# Nanobody designs against a *Lysobacter lycopersici* repeat domain protein

The target was a bacterial repeat domain-containing protein from *Lysobacter lycopersici*.

Target sequence: MHFVKSGLAAFSLAAGLAAAPAATAVTQDKVYEFSAADACQLSVPTTDTKVRPRANGYRNEGTSNQFVICGMGGYEKGTVLYMALLYTSMDGAQHDMSCTGVTGLTGSESGPLYSTKTVSVAASGYSFATWGAEDFGADEGAPIDSGMNLSVTCTLPPNVALQGFESEQLIDVGN

Starting nanobody, numbered sequentially: EVQLVESGGGVVQPGGSLRLSCVASRITFPIIYMAWYRQTPGNQRDWLATIPYDGYKAYADSVKGRFTVSRDNAKNTVYLQMNSLRPEDTALYYCRDGRFGYWGQGTLVTVSS

Co-folded model of the target and the binder:
Amino acid sequence: MHFVKSGLAAFSLAAGLAAAPAATAVTQDKVYEFSAADACQLSVPTTDTKVRPRANGYRNEGTSNQFVICGMGGYEKGTVLYMALLYTSMDGAQHDMSCTGVTGLTGSESGPLYSTKTVSVAASGYSFATWGAEDFGADEGAPIDSGMNLSVTCTLPPNVALQGFESEQLIDVGN
Amino acid sequence: EVQLVESGGGVVQPGGSLRLSCVASRITFPIIYMAWYRQTPGNQRDWLATIPYDGYKAYADSVKGRFTVSRDNAKNTVYLQMNSLRPEDTALYYCRDGRFGYWGQGTLVTVSS
């Protein structure tokens, strides 16, 4: 049987414990990229469009325009600052391509928002287009994800290859 | 691999201005995403701003309205214009390639009277 002082010692030690301060969150920008062969697909699958997912590009090897959809994965809601689509010419000629950035869900309060661009596919080297907040009617620098859906659709002309679909996100990294 | 070199740091009085530069070299295609960070003694690098290739910019709240990013794609150079500088802006300033996460060596900014 220990004496009355046991309760006094437990009270003193318990009163002395304070919560440790929480670690400070650290914000970083990070780019997530996906091969177009992984991210993109035909909007209307048919038996013979000659649109080919290849290891080195989602390519229109046919003779007519095809409607292609690329979906963004791997992001946290409210973190995406920009999305970009990368593409190349397969035939050494310049091409025009119509692409539409999409944010939001059908039936959400703000609805889906759309931003259509006619982009130039340079005759050589990589070309790309980006979508940011101002493209969707928001202030520059606001996140572009409404929390649910980010995608780009294109009317993909012959002899153009989609190469990559990517986002820049602000993420919190721990200590 | 990509090499990033910051310049333009120095000593300035409160309320003053400085313009930092970040030159990218050893690149095979345009860098789409560039960012500015700063670090005070003690640890973490704080994100300040990002600028993608087409000029859509984002800023941390602590610098919004005082700092402006811009870029010259022909020179592979990104700039940070810093106005209305405060003593708490004293730090080592870095640029970063957002895709691969390469850092420059940094340029020191000291704001003191």
């Amino acid at each position: 049987m220990h004496f009355v002082k046991s309760g006094l010692a437990a009270f003193s030690l318990a009163a002395g414990l304070a919560a440790a301060p929480a670690a400070t969150a650290v914000t970083q920008d990070k780019v997530y990229e996906f091969s177009a062969a992984d991210a993109c697909q035909l909007s209307v699958p048919t038996t013979d469009t000659k649109v080919r997912p290849r290891a080195n590009g989602y390519r229109n090897e046919g003779t007519s325009n095809q409607f292609v959809i690329c979906g963004m994965g791997g992001y946290e809601k409210g973190t995406v600052l920009y999305m970009a689509l990368l593409y190349t010419s397969m035939d050494g000629a310049q091409h025009d391509m119509s692409c539409t950035g999409v944010t939001g869900l059908t039936g959400s309060e703000s609805g889906p928002l759309y931003s259509t661009k006619t982009v130039s596919v340079a005759a050589s080297g990589y070309s790309f287009a980006t979508w940011g907040a101002e493209d969707f009617g928001a202030d520059e620098g606001a996140p572009i994800d409404s929390g649910m859906n980010l995608s780009v659709t294109c009317t993909l002309p012959p002899n153009v290859a989609l190469q990559g679909f990517e986002s820049e996100q602000l993420i919190d990294v721990g200590n | 691999e990509v090499q990033l070199v910051e310049s333009g740091g120095g000593v300035v009085q409160p309320g003053g201005s400085l313009r930092l530069s970040c030159v990218a070299s050893r690149i095979t295609f345009p860098i789409i995403y560039m960012a500015w960070y700063r670090q005070t003694p003690g640890n973490q690098r704080d994100w300040l701003a990002t600028i993608p290739y087409d000029g859509y910019k984002a800023y941390a709240d602590s610098v919004k309205g005082r700092f402006t990013v811009s870029r010259d794609n022909a020179k592979n150079t990104v700039y940070l214009q810093m106005n209305s500088l405060r003593p708490e802006d004293t730090a080592l300033y870095y640029c970063r390639d957002g895709r691969f996460g390469y850092w420059g060596q940094g340029t020191l900014v000291t704001v003191s009277s």

All structures, and all judgements of whether an edit strengthened, weakened or preserved binding, came from computation rather than measurement.

## Contacts across the three CDRs

For binding to the target, R99N in CDR3 was predicted to be highly detrimental. R99 had rested against target V31 and formed salt bridges with target E33 and E166. Asparagine is shorter and uncharged, so it probably could not serve this acidic patch. The variant had no reliable pose, and the starting design remained the reference.

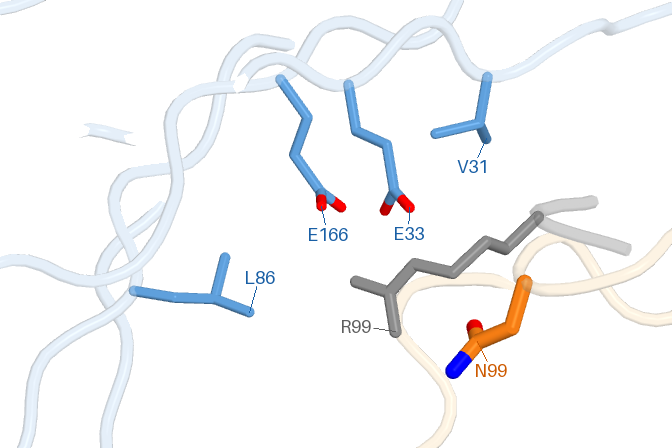
R99N overlaid on the reference pose, with the old side chain gray, the new one orange and target V31, E33, L86 and E166 blue. Here and below, any dashes link polar atoms that lie close in one sampled model; a bond that most other predictions lack is treated as absent in the text.

Combining I32L in CDR1 with P52L in CDR2 was likely a setback. L32 kept isoleucine's contacts with target L86 and F128, while L52 touched target T130 as well as Y82. However, the pose shifted: binder Y33 traded its hydrogen bond to target E166 for bonds to D29 and E168, and binder Y37 and Y56 lost hydrogen bonds. Neither edit could be blamed individually, and neither was kept.

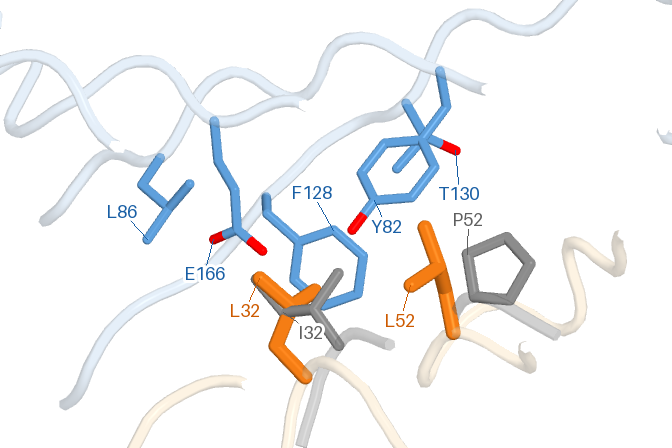
I32L and P52L beside target Y82, L86, F128 and T130.

For the R96N variant in CDR3, predicted binding deteriorated sharply. R96 had formed a salt bridge with target D29 and a hydrogen bond to its backbone. Asparagine presumably lacked the reach and charge to replace it, and no dependable pose emerged.

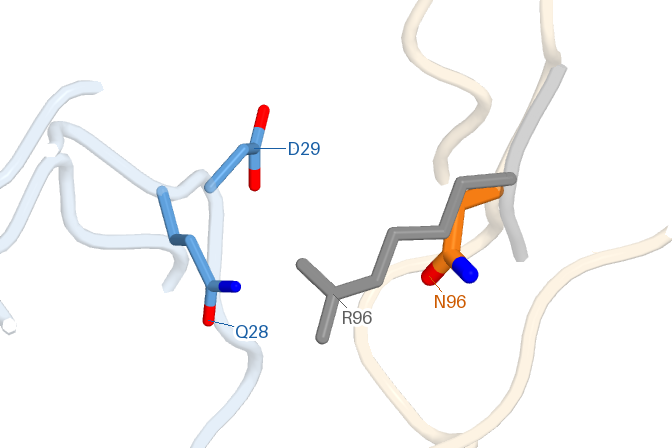
R96N with target Q28 and D29.

The CDR2 edits Y53W and Y56K were examined together, and the computed result was a gain over the reference. W53 lay against target F128, as tyrosine had. K56 replaced tyrosine's hydrogen bond to target D135 with a salt bridge, kept contact with Y82 and E134, reached W131 and G132, and bonded to the T130 backbone. The new charge pairing may have outweighed the nearby like charge of target K117 and hydrogen bonds lost at binder Y33 and T50, although the edits' contributions were not separated. This design became the reference.

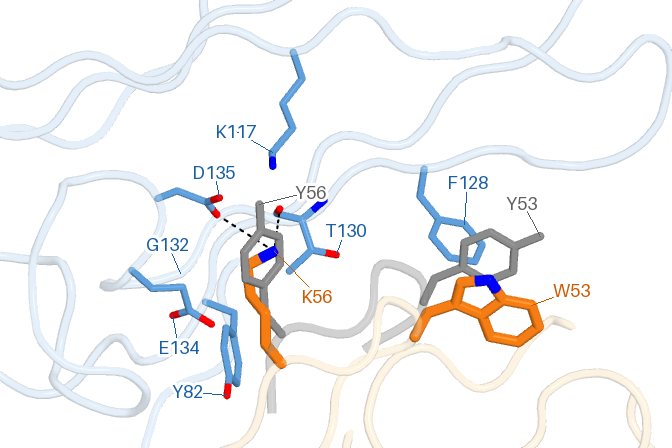
Y53W and Y56K among target Y82, K117, F128, T130, E134 and D135.

## CDR3 and the adjoining loops

G98F in CDR3 was predicted to be very harmful to binding. G98 had only grazed target D29, K30 and V31, and the variant could not be placed with confidence. A bulky ring may have crowded this strand, or the loop may have needed glycine's flexibility.

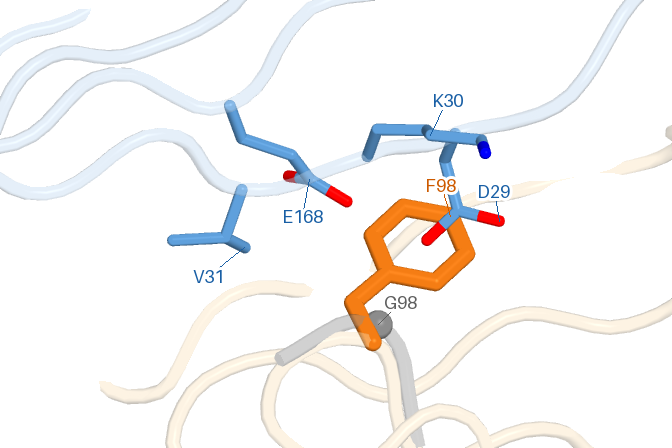
G98F overlaid on the reference pose near target D29, K30 and V31.

R96M was likely a major setback. Arginine had touched target Q28 and engaged both the side chain and backbone of D29, whereas methionine scarcely reached D29. A long side chain without charge or hydrogen-bond donors was apparently insufficient, even though binder T50 and K56 gained contacts.

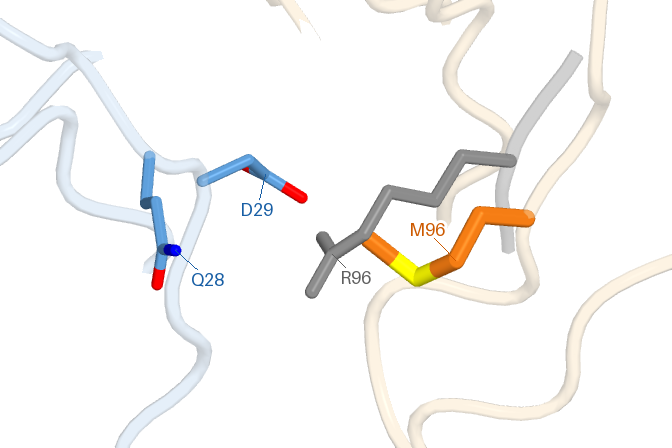
R96M with target Q28 and D29.

With K57F in CDR2, modelled binding deteriorated greatly. K57 had hydrogen-bonded to target Y82 through its backbone, and the variant gave no trustworthy pose. Phenylalanine has the same backbone groups, so that contact did not explain the loss; removing a positive charge near target E140 may have mattered.

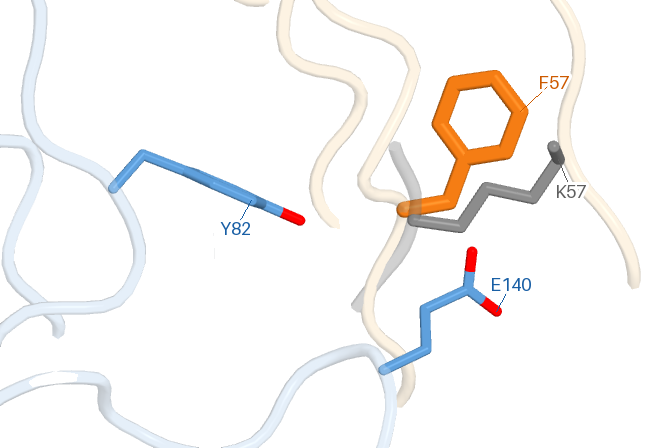
K57F overlaid on the reference pose beside target Y82 and E140.

For R99G, the computed result was a large loss relative to the reference. Glycine left no side chain to cover target V31 or pair with E33 and E166. As with asparagine, the pose was unreliable, again suggesting dependence on this arginine.

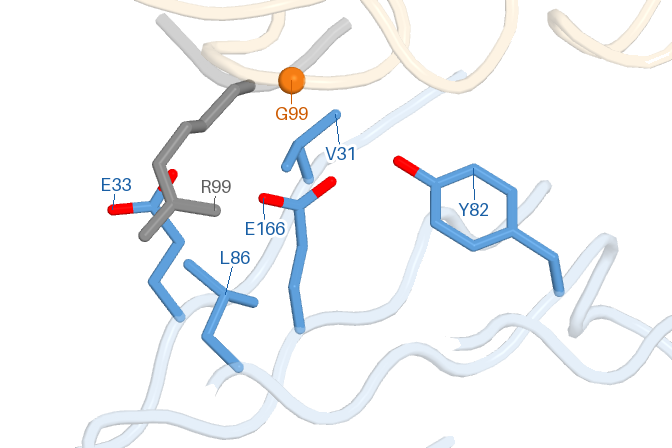
R99G near target V31, E33 and E166.

R96Y was predicted to be detrimental to binding. Tyrosine hydrogen-bonded to target Q28 and leaned on D29, but arginine's salt bridge and bond to the D29 backbone were gone. These substitute contacts may explain why it fared less badly than asparagine or methionine.

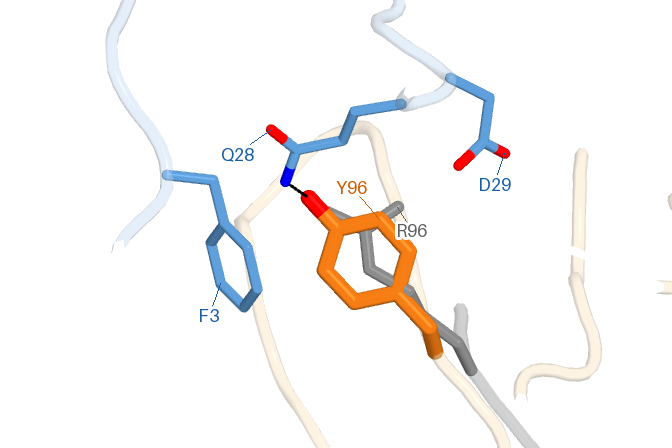
R96Y with target F3, Q28 and D29.

Pairing F29D in CDR1 with G98R in CDR3 was likely a severe setback. Binder D29 kept phenylalanine's contact with target Y126 but lost L86. R98, replacing a glycine that had hardly touched the target, formed a salt bridge with target D29 and met V31. Contacts then rearranged, with binder R45 and W47 gaining some and Y33 and Y37 losing others. The new salt bridge did not rescue the pair, and the cost could not be assigned to either edit.

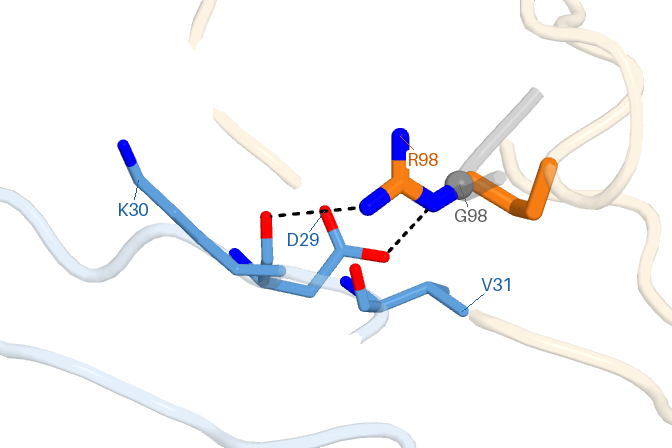
G98R beside target D29, K30 and V31.

## CDR1, CDR2 and the target's central strands

With I32M in CDR1 and T50I in CDR2, predicted binding persisted essentially unchanged. M32 retained target F128 but lost L86. I50 sat against target D29, Y82 and E168, which threonine had only brushed, while binder A58 lost contact with target L81. Gains and losses may have cancelled, and the reference was retained.

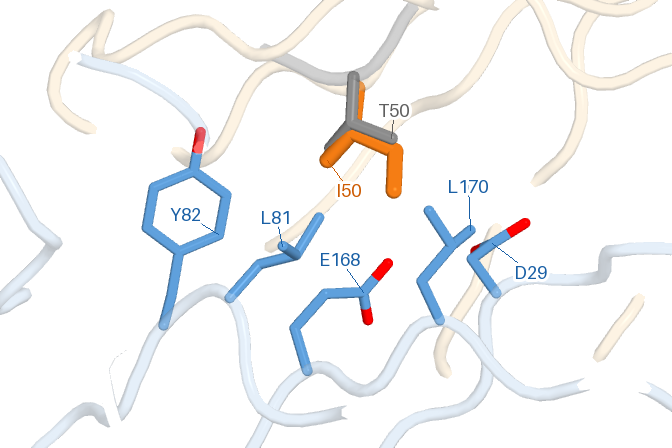
T50I among target D29, L81, Y82, E168 and L170.

The CDR2 pair P52M and A58F was examined next, and the computed result was a heavy loss. P52 had contacted target Y82 and T130; A58 had nestled against L81 and G141, its backbone bonded to Y82. No credible pose was found. Enlarging both residues may have overfilled a close-fitting region, though either edit could have been responsible.

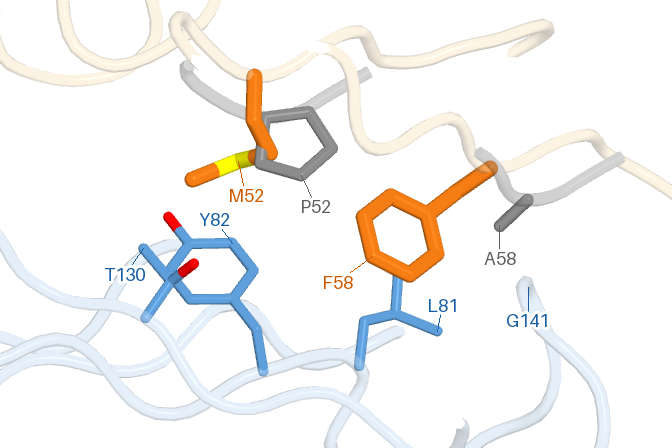
P52M and A58F with target L81, Y82, T130 and G141.

Y33K in CDR1 was predicted to be strongly detrimental. Tyrosine had lain against target V31, Y82 and E168, and the lysine variant had no reliable pose. Despite the acidic neighbours, a flexible, charged chain apparently could not replace the ring's broad packing surface.

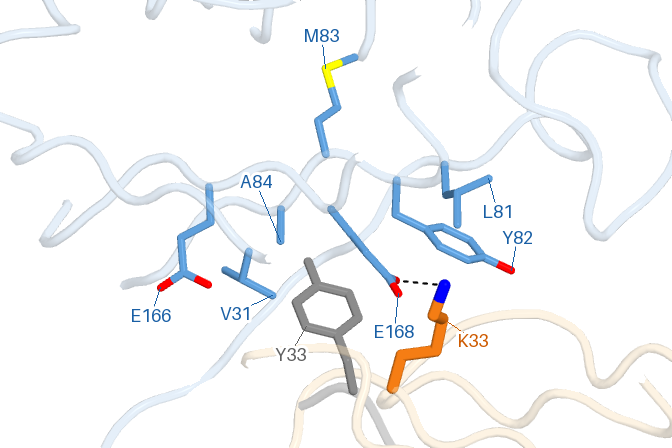
Y33K near target V31, Y82, E166 and E168.

## The flanks of the binding site

R99Q in CDR3 was likely a setback. Glutamine hydrogen-bonded to target E33 but gave up the V31 contact and the salt bridges with E33 and E166. It fared better than asparagine or glycine, perhaps because it could still reach E33.

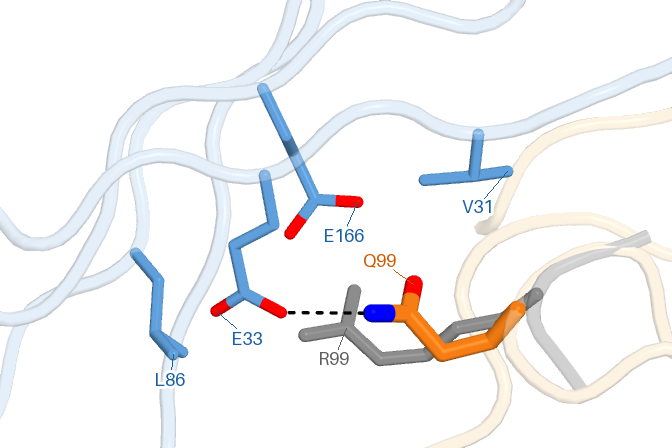
R99Q near target V31, E33 and E166.

For the F29Q variant in CDR1, predicted binding improved. Glutamine kept phenylalanine's contact with target Y126 and lost L86, which did not itself explain the gain. In the framework, binder Q44 gained a hydrogen bond to the target G174 backbone, R45 bonded through its backbone to target Q28, and D46 met target V26, although other packing was lost. The benefit may therefore have come from slight reseating of the nanobody. F29Q joined Y53W and Y56K in the reference.

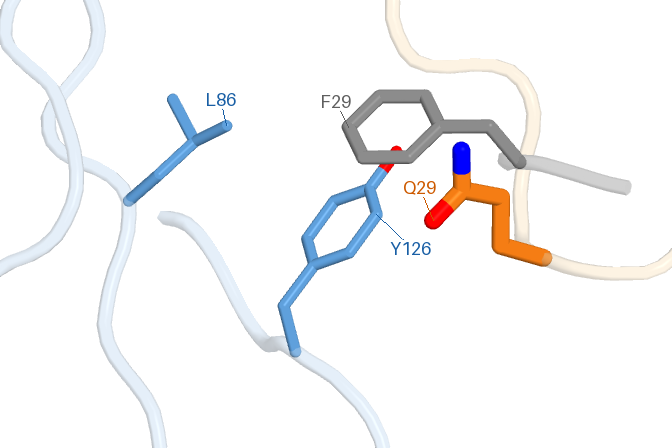
F29Q beside target L86 and Y126.

P52L was examined alone, and the computed result was a gain over the reference. Leucine kept proline's contact with target Y82 and extended to T130. Binder K56 gained hydrogen bonds to target T130, and K57 gained a salt bridge with target E140, suggesting that CDR2 had settled more favorably. The earlier loss with P52L might thus have reflected the accompanying I32L or the different background. P52L was carried into the reference.

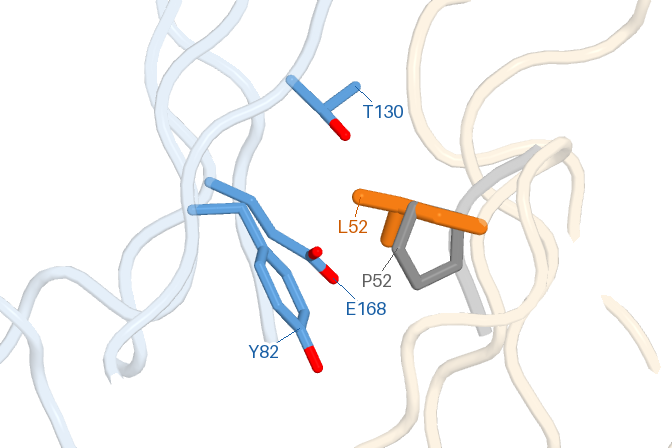
P52L with target Y82, T130 and E168.

Together, K56S in CDR2 and R99F in CDR3 were predicted to be highly detrimental. K56 had paired with target D135 and bonded to T130, while R99 had paired with E33 and E166. Neither replacement could form a salt bridge, and the pose was uncertain. The other position 99 variants suggested that R99F could have sufficed for the loss, leaving the effect of K56S unresolved.

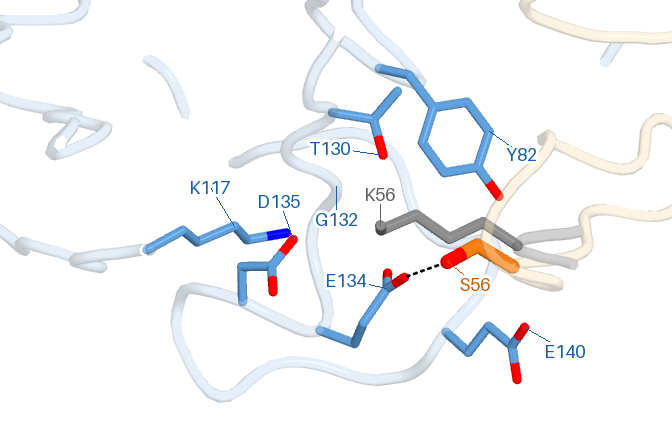
K56S among target Y82, K117, T130, E134 and D135.

Y33H in CDR1 was likely a setback. Histidine kept the contact with target V31 and the hydrogen bond to E166, and bonded to E168 instead of packing against it. Binder K57 also lost its salt bridge with target E140. The smaller ring seemed a partial substitute for tyrosine, less damaging than lysine, and was not kept.

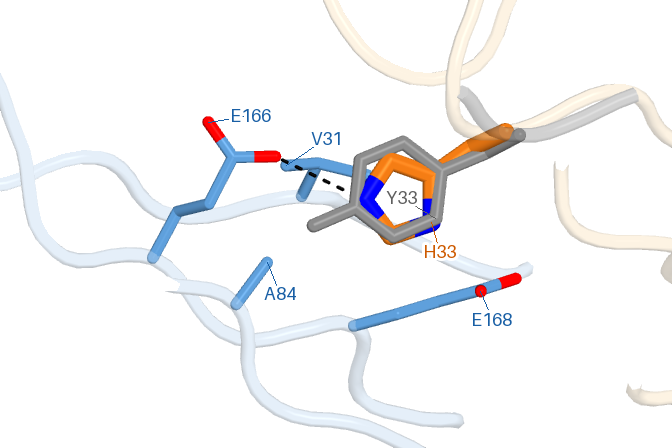
Y33H with target V31, A84, E166 and E168.

## What the target wants from a binder

The best design carried F29Q, P52L, Y53W and Y56K. It was predicted to bind far better than the starting nanobody, with a confidently modelled interface.

Its sequence was: EVQLVESGGGVVQPGGSLRLSCVASRITQPIIYMAWYRQTPGNQRDWLATILWDGKKAYADSVKGRFTVSRDNAKNTVYLQMNSLRPEDTALYYCRDGRFGYWGQGTLVTVSS

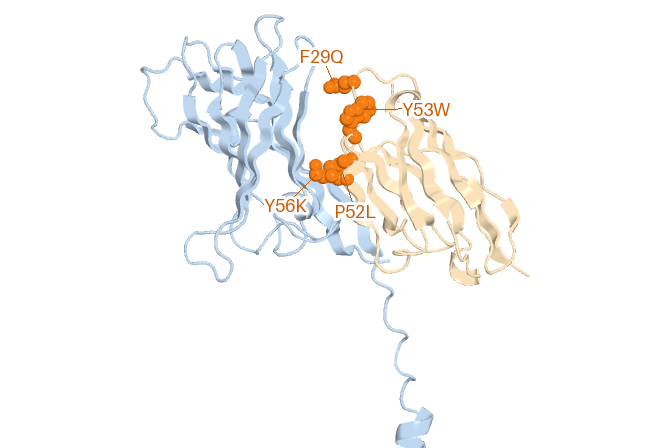
The whole complex, with the target pale blue, the binder pale orange and side chains differing from the start as orange spheres.

The predictions favored long, positive side chains facing the target's acidic residues: binder R96 at D29, R99 at E33 and E166, K57 at E140, and K56 at D135, the last introduced only alongside W53. Every replacement tried at binder positions 57, 96 and 99 lowered predicted binding.

They also favored binder Y33 against target V31, E166 and E168, and leucine at binder position 52 against Y82 and T130, at least in the improved background. Binder P30, I32 and W53 provided nonpolar cover for target F128, whereas glutamine was preferred to phenylalanine at binder position 29. Framework residues Y37 and Q44 to W47, never edited, supported the interface, mainly along target V26 to D29.

The predictions argued against neutralizing the CDR3 arginines or replacing Y33 with lysine or histidine. Bulk at binder G98 or A58 also looked risky, though only G98F was tested alone. An added salt bridge or packing contact did not guarantee a gain, particularly when established contacts were lost elsewhere.